The target, an acyltransferase from Pseudomonas: MLQAFIVVDSCEYRLTGTPKIRKSFPKMLAGFELDTLIQRGLKVGENFSMQPDCFIDFSHCWLITIGSSVRFAPRVQLIAHDGSLRGTTGRVKIGLIKIGDNVFIGNGAIVLPGVTIGDNTVIGAGSVVTKDIPPNSVACGNPARVICATSDLANKGQTHPDAAVFDTNYTIERNISDSMKKEMIEALSNNGRIGYIHLK

The starting binder, a nanobody (VHH) of 120 residues: EVQLVESGGGLVQAGGSLRLSCAASGFTISSNDSTWYRQAPGKEREWVAAIVDNDVKIYADSVKGRFTISRDNSKNTVYLQMNSLKPEDTAVYYCNVQDDISDFDSIDYWGQGTQVTVSS

The two are predicted to dock like this:
């Protein structure tokens, strides 16, 4: 089960099957745990969630503020420091990262030092966010650019009124059956290829 | 020398209109993201409107339908047309232009602000 795999990844003592090695390097493994990051100064609002393999800069996390109702897809990275010019300048760049309320950050996106992402914003998968993104925006790309208002994205979703819609029983969490999986495939194959799961 | 200079503020009655200008010198405003902010006394700076790549325009909910942001590249100037003004629009209005200096870095330019006062 995907949730069981995530829980196993969160319980680092069994990740490699070598408990002594994990105890030898507990700070680096613990640096990805949210409670440890908060102890080091990360600020996080209510209802924050993140999917597996996200990276929040554990060595500079006091520079990071995350608002309420923020969701990270898998492999999101927040990077508050940059040592790329240390050898030539003797300096490590650092910057504040501020993520507003009701922000979704897509799979594999990277947020660089000094970036503010405004409220009610969607960051597309694979984006590299190098500068501030205003509130109410959809941004994507490398470097990320605003492509429309968040309300415009919601309106596009409403342009598919005949799309197949499934309830929460069609999820792993509700033990979707093989016949339900085939039903989803057939519905999406015959009608528009895009559908929705209605989550309350 | 790089400068952003706001103008067009003033005193206006509720329901009236003002047009703010943000003139850039020392750099080209085209292709850069331009943003208007405002700050009332004792309050935090509030984002108002942005005009970004390909002239996509984004507005705060409090001003949508009343304010229009635009850009004239030949004059190197960003505008904020403010219609149906309300007393709660009273603030110092600031122009910001964010320039990409690389694929991985950017720099902000700020103006000094222009006062807008809306009387009832």
């Amino acid at each position: 089960m995907l949730q069981a795999f995530i829980v196993v990844d969160s319980c680092e003592y069994r990740l490699t099957g070598t408990p002594k090695i994990r105890k030898s390097f507990p700070k680096m493994l613990a640096g990805f745990e949210l409670d440890t990051l908060i102890q080091r100064g990360l600020k996080v609002g209510e209802n924050f969630s993140m999917q597996p393999d996200c990276f929040i800069d554990f060595s500079h996390c006091w520079l990071i503020t995350i608002g309420s109702s923020v969701r990270f897809a898998p492999r999101v990275q927040l990077i508050a420091h940059d040592g790329s010019l240390r050898g030539t300048t003797g300096r490590v760049k650092i910057g504040l990262i501020k993520i507003g309320d009701n922000v979704f950050i897509g799979n594999g996106a990277i947020v660089l030092p000094g970036v503010t992402i405004g409220d009610n914003t969607v960051i597309g998968a694979g984006s590299v966010v190098t500068k501030d993104i205003p509130p109410n925006s959809v941004a994507c790309g490398n470097p990320a650019r605003v492509i429309c208002a968040t309300s415009d994205l919601a309106n596009k979703g409403q342009t598919h009124p005949d799309a197949a819609v499934f309830d929460t029983n069609y999820t792993i969490e509700r033990n979707i059956s093989d016949s339900m999986k085939k039903e989803m495939i057939e519905a999406l194959s015959n009608n528009g290829r895009i559908g929705y799961i209605h989550l309350k | 020398e790089v400068q952003l200079v706001e103008s067009g503020g003033g005193l206006v009655q509720a329901g009236g209109s003002l047009r703010l200008s943000c003139a850039a010198s020392g750099f080209t405003i085209s292709s850069n993201d331009s943003t208007w902010y405002r700050q009332a006394p004792g309050k935090e700076r509030e984002w108002v409107a942005a005009i970004v790549d390909n002239d996509v325009k984004i507005y705060a909910d409090s001003v949508k339908g009343r304010f229009t942001i635009s850009r004239d590249n030949s004059k190197n100037t960003v505008y904020l047309q403010m219609n149906s003004l309300k007393p709660e629009d009273t603030a110092v209005y600031y122009c910001n232009v964010q320039d990409d200096i690389s694929d991985f870095d950017s720099i902000d330019y700020w103006g000094q602000g222009t006062q807008v006062t809306v009387s009832s």

Residues are numbered sequentially along each chain, without antibody conventions. The site spans strands and loops of the target. Its P134, V146, I147, C148 and A149 offer a mostly nonpolar surface, bordered by N136, to the binder's CDR2. Its charged K93, K131, D132 and R145 face aspartates from the three CDRs. All structures and effects on binding described here are computed predictions, and none has been measured.

## Mutant 1: V56I

The CDR2 swap V56I is predicted to be helpful. Valine rests against target I147 and C148, whereas isoleucine lies against V146 and I147. The extra carbon probably gives a closer fit to this hydrophobic strand. The mutant becomes the best design so far.

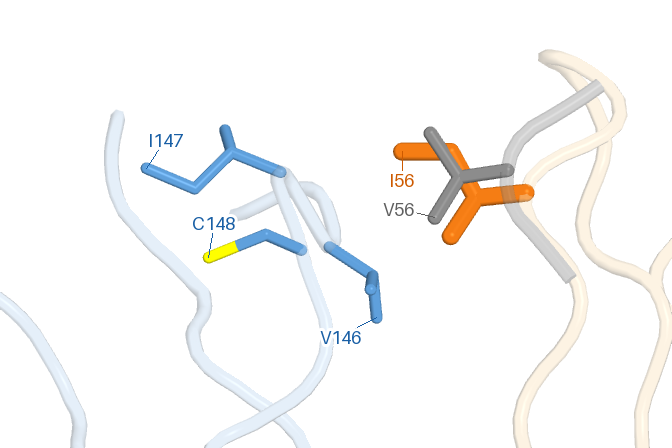
V56I beside target V146, I147 and C148, with the old side chain in gray, the new one in orange and target residues in blue. The close-ups each come from a single predicted structure, whose polar contacts are dashed; a bond that most other predictions lack is treated as absent in the text.

## Mutant 2: F104Y and D108K

Together, F104Y and D108K in CDR3 are expected to enhance affinity greatly. Binder D108 sits close to the like charge of target D132; lysine instead forms a salt bridge with D132 and a hydrogen bond to the backbone of target G114. The ring at 104 shifts from target L112 to T130, and framework W47 gains contact with target N136. Relief of repulsion is a plausible cause, though neither swap is tested alone. Both are carried forward.

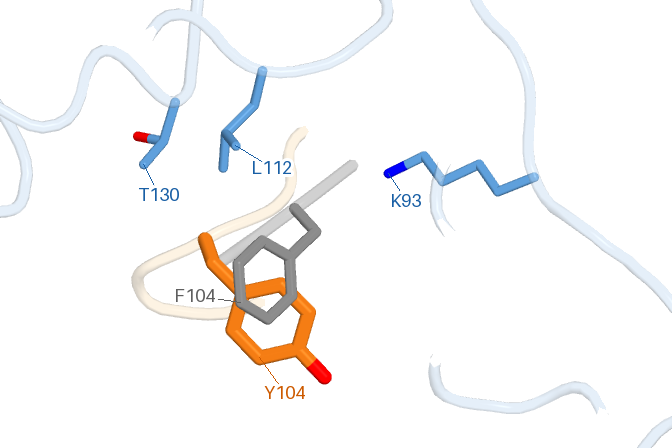
F104Y with target K93, L112 and T130.

## Mutant 3: I58L and D100T

I58L in CDR2 with D100T in CDR3 is predicted to be harmless but brings no gain, so neither is kept. Leucine retains target A149 and trades N136 for P134, while binder W47 also leaves N136. Threonine gives up salt bridges to target K131 and R145. Those bridges may be worth little, as is common near solvent, or the swaps may offset each other.

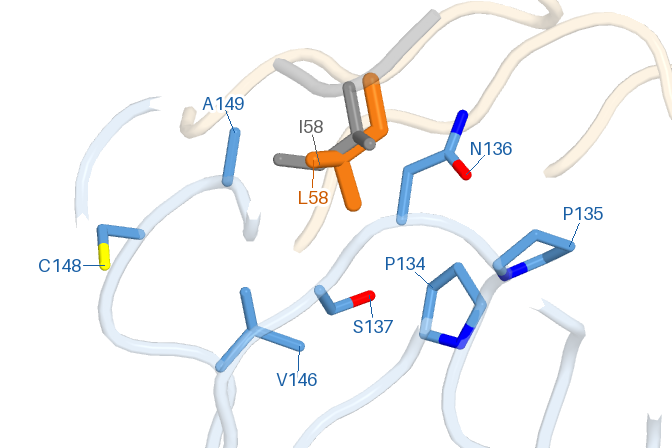
I58L among target residues including P134, N136 and A149.

## Mutant 4: V52I and I56T

A large reduction in affinity is expected from V52I and I56T, and this CDR2 pair is dropped. Either side chain at 52 contacts target V146, but T56 only grazes the strand where isoleucine meets V146 and I147. A small polar group probably suits that surface poorly, although extra bulk at 52 could also contribute.

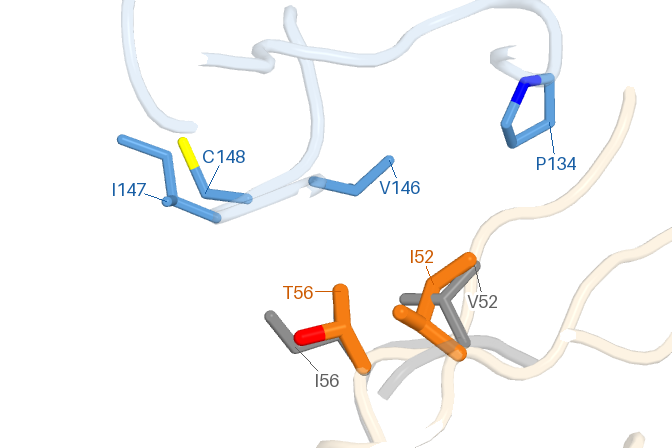
I56T and V52I with target P134, V146, I147 and C148.

## Mutant 5: A50S, I56L and D103L

The swaps A50S, I56L and D103L leave predicted affinity about unchanged and are not adopted. In CDR2, serine maintains alanine's contact with target P134, and L56 holds V146 while exchanging I147 for C148. In CDR3, residue 103 trades a backbone hydrogen bond to target T130 for contact with P143, and Y104 reaches target N142. Gains and losses appear to balance.

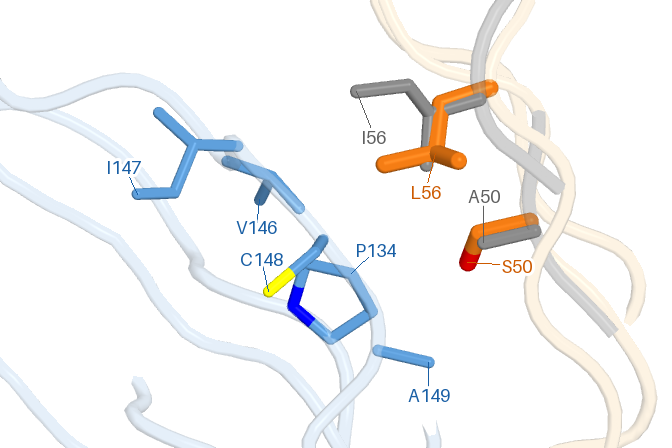
I56L and A50S near target P134 and the strand from V146 to A149.

## Mutant 6: D33Y, Y59W and D105K

Combining D33Y, Y59W and D105K is predicted to be harmful. In CDR1, Y33 lies against target K131, P134 and V146 and hydrogen bonds to the V146 backbone, but sacrifices the salt bridge to K131. In CDR3, K105 loses the bridge to target K93 and finds no lasting partner. Residue 59 keeps its backbone hydrogen bond to target N136. The new packing seemingly cannot repay the lost charge pairs, and the best design so far stands.

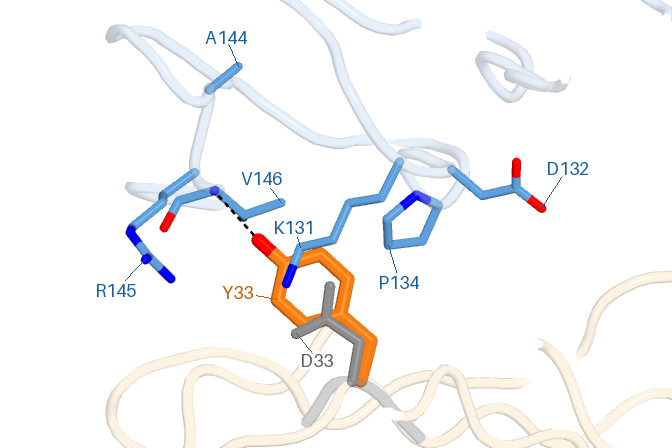
D33Y among target residues including K131, P134 and V146.

## Mutant 7: I58F, S102G and S106V

Affinity is expected to be enhanced by I58F, S102G and S106V. Where I58 meets target N136 and A149, the phenyl ring also covers P134, S137 and V146. In CDR3, S106 only brushes target K131, whereas valine settles against T130 and K131; residue 102 makes no lasting contact in either form.

Elsewhere, binder D33 packs against target K131, binder D53 bridges to that lysine, and binder V52 reaches target P134, while the binder's W47, A50 and I56 lose some packing. Broader nonpolar contact probably explains the gain, though no single swap can be credited. All three enter the best design so far.

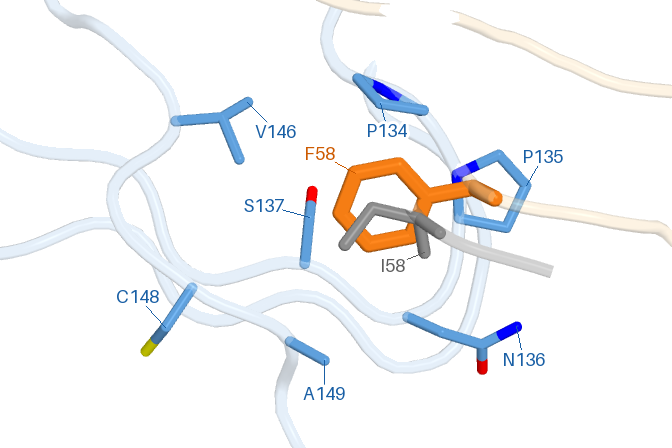
I58F with target residues including P134, N136, S137, V146 and A149.

## Mutant 8: F58T and Q98R

F58T with Q98R is predicted to be very harmful, and both are discarded. No reliable bound arrangement emerges, so the new contacts are unknown. The swaps remove the broad ring at 58 and a CDR3 glutamine that lies along target K131 and D132 and hydrogen bonds to the D132 backbone. Either loss could matter.

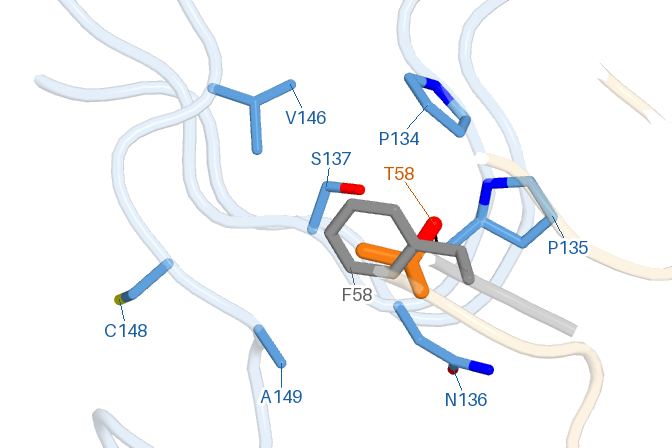
F58T with target residues including P134, N136 and V146.

## Mutant 9: D33E and F58M

The pair D33E and F58M is expected to reduce affinity and is not kept. Glutamate preserves the charge, yet touches target P134 instead of bridging to K131. Methionine keeps target N136, S137 and A149 but releases P134 and V146. Binder A50 and I56 regain some packing, apparently too little. Length at 33 and shape at 58 may both count.

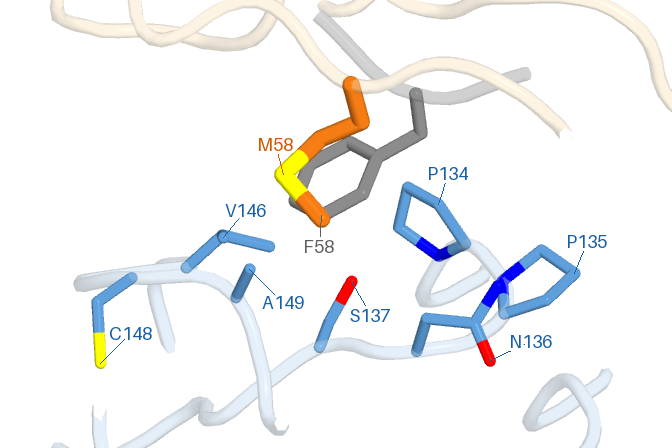
F58M beside target P134 to S137, V146, C148 and A149.

## Mutant 10: D100W

On its own, D100W is predicted to be harmful, so aspartate stays. A salt bridge to target R145 gives way to contact with P143. Since threonine also forfeits that bridge in mutant 3 without a net penalty, the bulk of tryptophan may matter more than the missing charge.

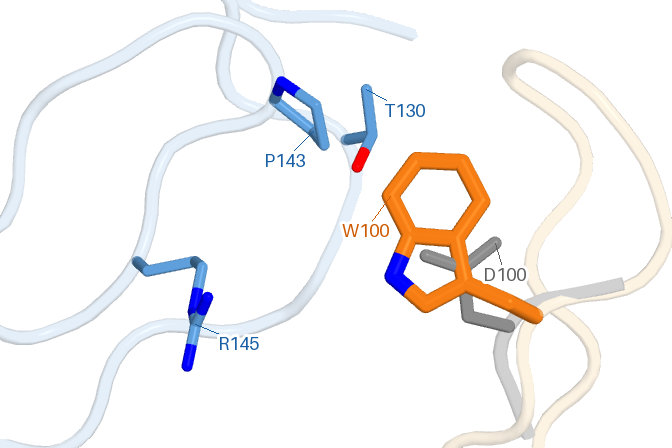
D100W with target T130, P143 and R145.

## Mutant 11: K108T

Reduced affinity is expected for K108T, which is set aside. Lysine engages target D132 and the G114 backbone, while threonine holds neither, presumably because it is too short. Binder D53 also loses its bridge to target K131, although binder A50 returns to target P134.

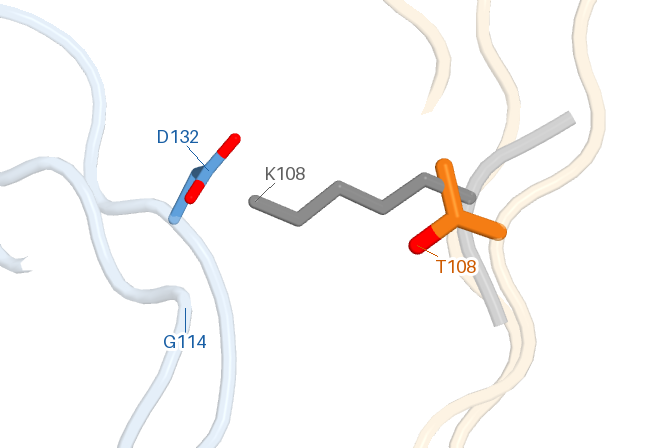
K108T with target G114 and D132.

## Mutant 12: V52F, V106Q and K108S

Making V52F, V106Q and K108S together is expected to reduce affinity sharply, and none is retained. The binder cannot be placed with confidence, leaving only the old contacts as clues. Phenylalanine may crowd target P134 and V146, glutamine may fit T130 and K131 less well than valine, and serine probably falls short of D132.

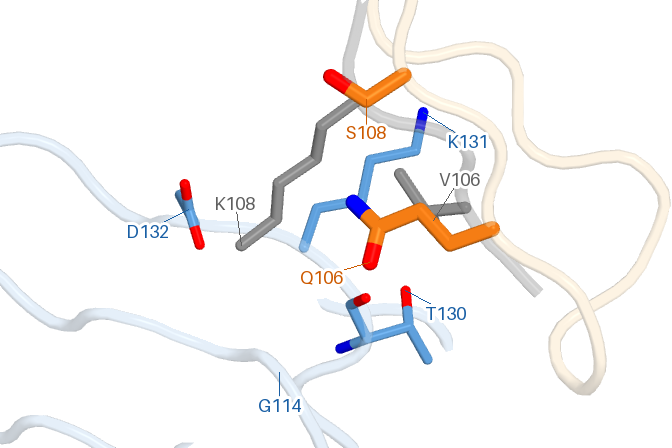
V106Q and K108S with target G114, T130, K131 and D132.

## Mutant 13: I107V

The CDR3 swap I107V is predicted to be harmless. Neither side chain has a persistent target contact, which likely explains why removing a carbon matters so little. The best design so far keeps isoleucine.

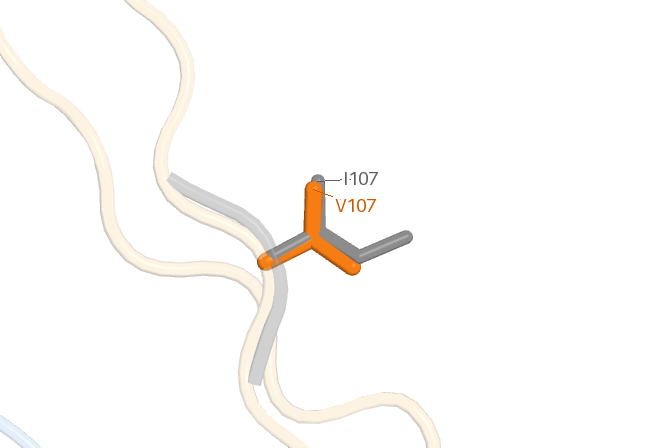
I107V, with no target residue near enough to be drawn.

## Mutant 14: D33Q and Y104L

A harmful effect is predicted for D33Q with Y104L, and neither goes forward. Glutamine finds target P134 and the D132 backbone, but the salt bridges from binder positions 33 and 53 to target K131 both vanish. Y104 rests on target L112, T130 and N142 and hydrogen bonds to N142; leucine sustains none of this. Either set of losses could account for the result.

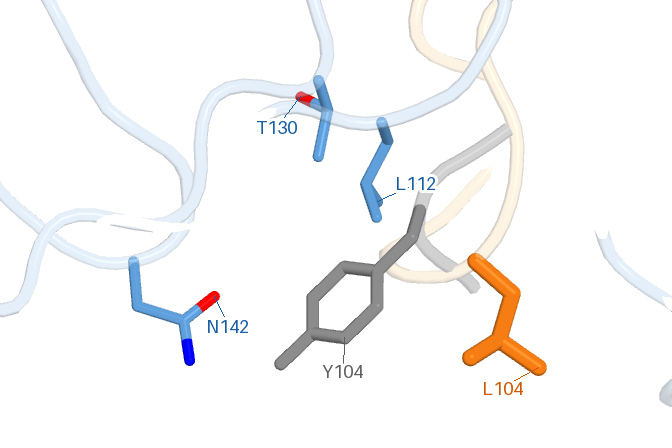
Y104L with target L112, T130 and N142.

## Mutant 15: F58Y

The single swap F58Y is expected to reduce affinity greatly, so phenylalanine remains. Tyrosine keeps target V146 and A149 and adds C148, but leaves P134, N136 and S137. The hydroxyl probably lacks room or a bonding partner in the original position, displacing the ring from the target loop.

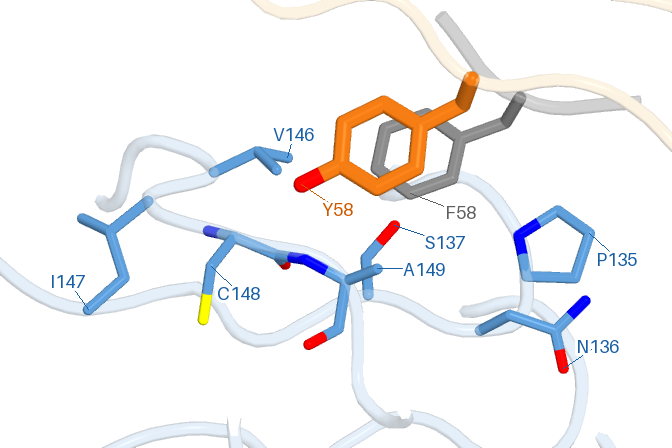
F58Y with target P135 to S137 and V146 to A149.

## Mutant 16: K108Q

K108Q is predicted to be harmless, though without a gain it is not adopted. A hydrogen bond to target D132 replaces lysine's salt bridge and its bond to target G114. Set beside K108T, this suggests that reaching D132 with a hydrogen bond donor matters more than positive charge.

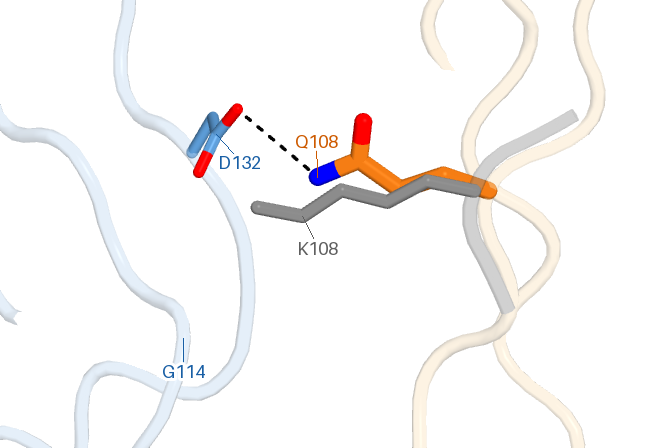
K108Q with target G114 and D132.

## Mutant 17: D53Q, I56K and Q98Y

Jointly, D53Q, I56K and Q98Y are predicted to be very harmful and are dropped. No trustworthy complex is obtained, so the cause is uncertain. The swaps remove an acid paired with target K131 and R145, put a charge beside the target's hydrophobic strand, and replace the glutamine bonded to target D132 with a bulky ring.

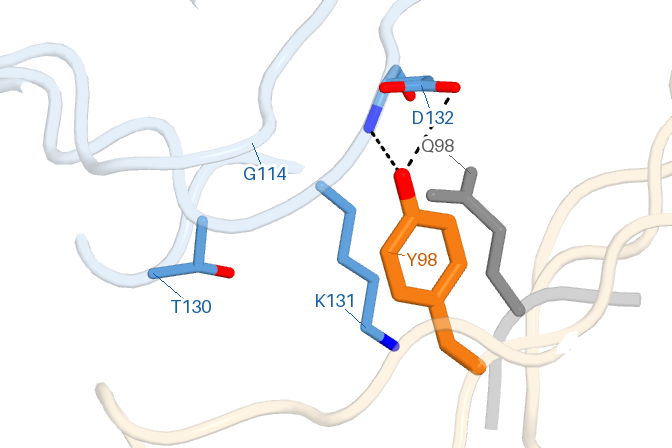
Q98Y with target G114, T130, K131 and D132.

## What the target favors

The best design overall is mutant 7, carrying V56I, I58F, S102G, F104Y, S106V and D108K. Its interface is modelled with confidence, and it is predicted to be far better than the start.

Its sequence: EVQLVESGGGLVQAGGSLRLSCAASGFTISSNDSTWYRQAPGKEREWVAAIVDNDIKFYADSVKGRFTISRDNSKNTVYLQMNSLKPEDTAVYYCNVQDDIGDYDVIKYWGQGTQVTVSS

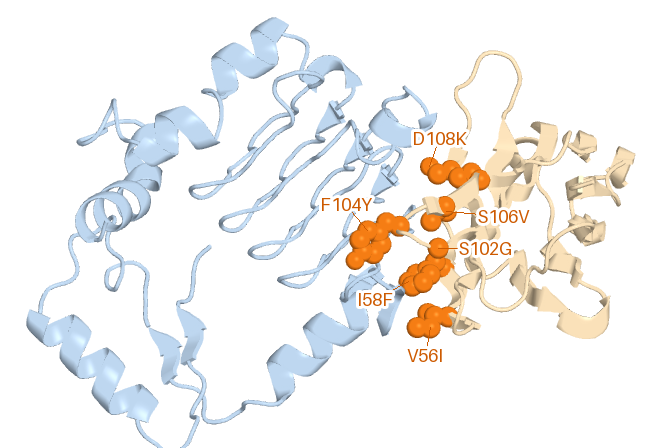
The final complex, with the target in pale blue, the binder in pale orange and side chains that differ from the start as orange spheres.

On the target surface around P134 and V146, the predictions favor closely fitted nonpolar groups: binder F58, supported by W47 and V52, with isoleucine or perhaps leucine at 56. They argue strongly against tyrosine at 58. Larger residues at 52 and polar ones at 56 also look risky, though these appear only in combinations.

Around the target's charges, the predictions favor a long hydrogen bond donor, lysine or glutamine, at binder position 108 opposite D132, rather than a short or acidic residue. With less direct evidence, they support keeping binder D33, D53 and D105 against target K131, R145 and K93, binder Q98 on the backbone of target D132, and binder Y104 and V106 around target T130. Binder position 100 appears to tolerate threonine, but tryptophan there is disfavored.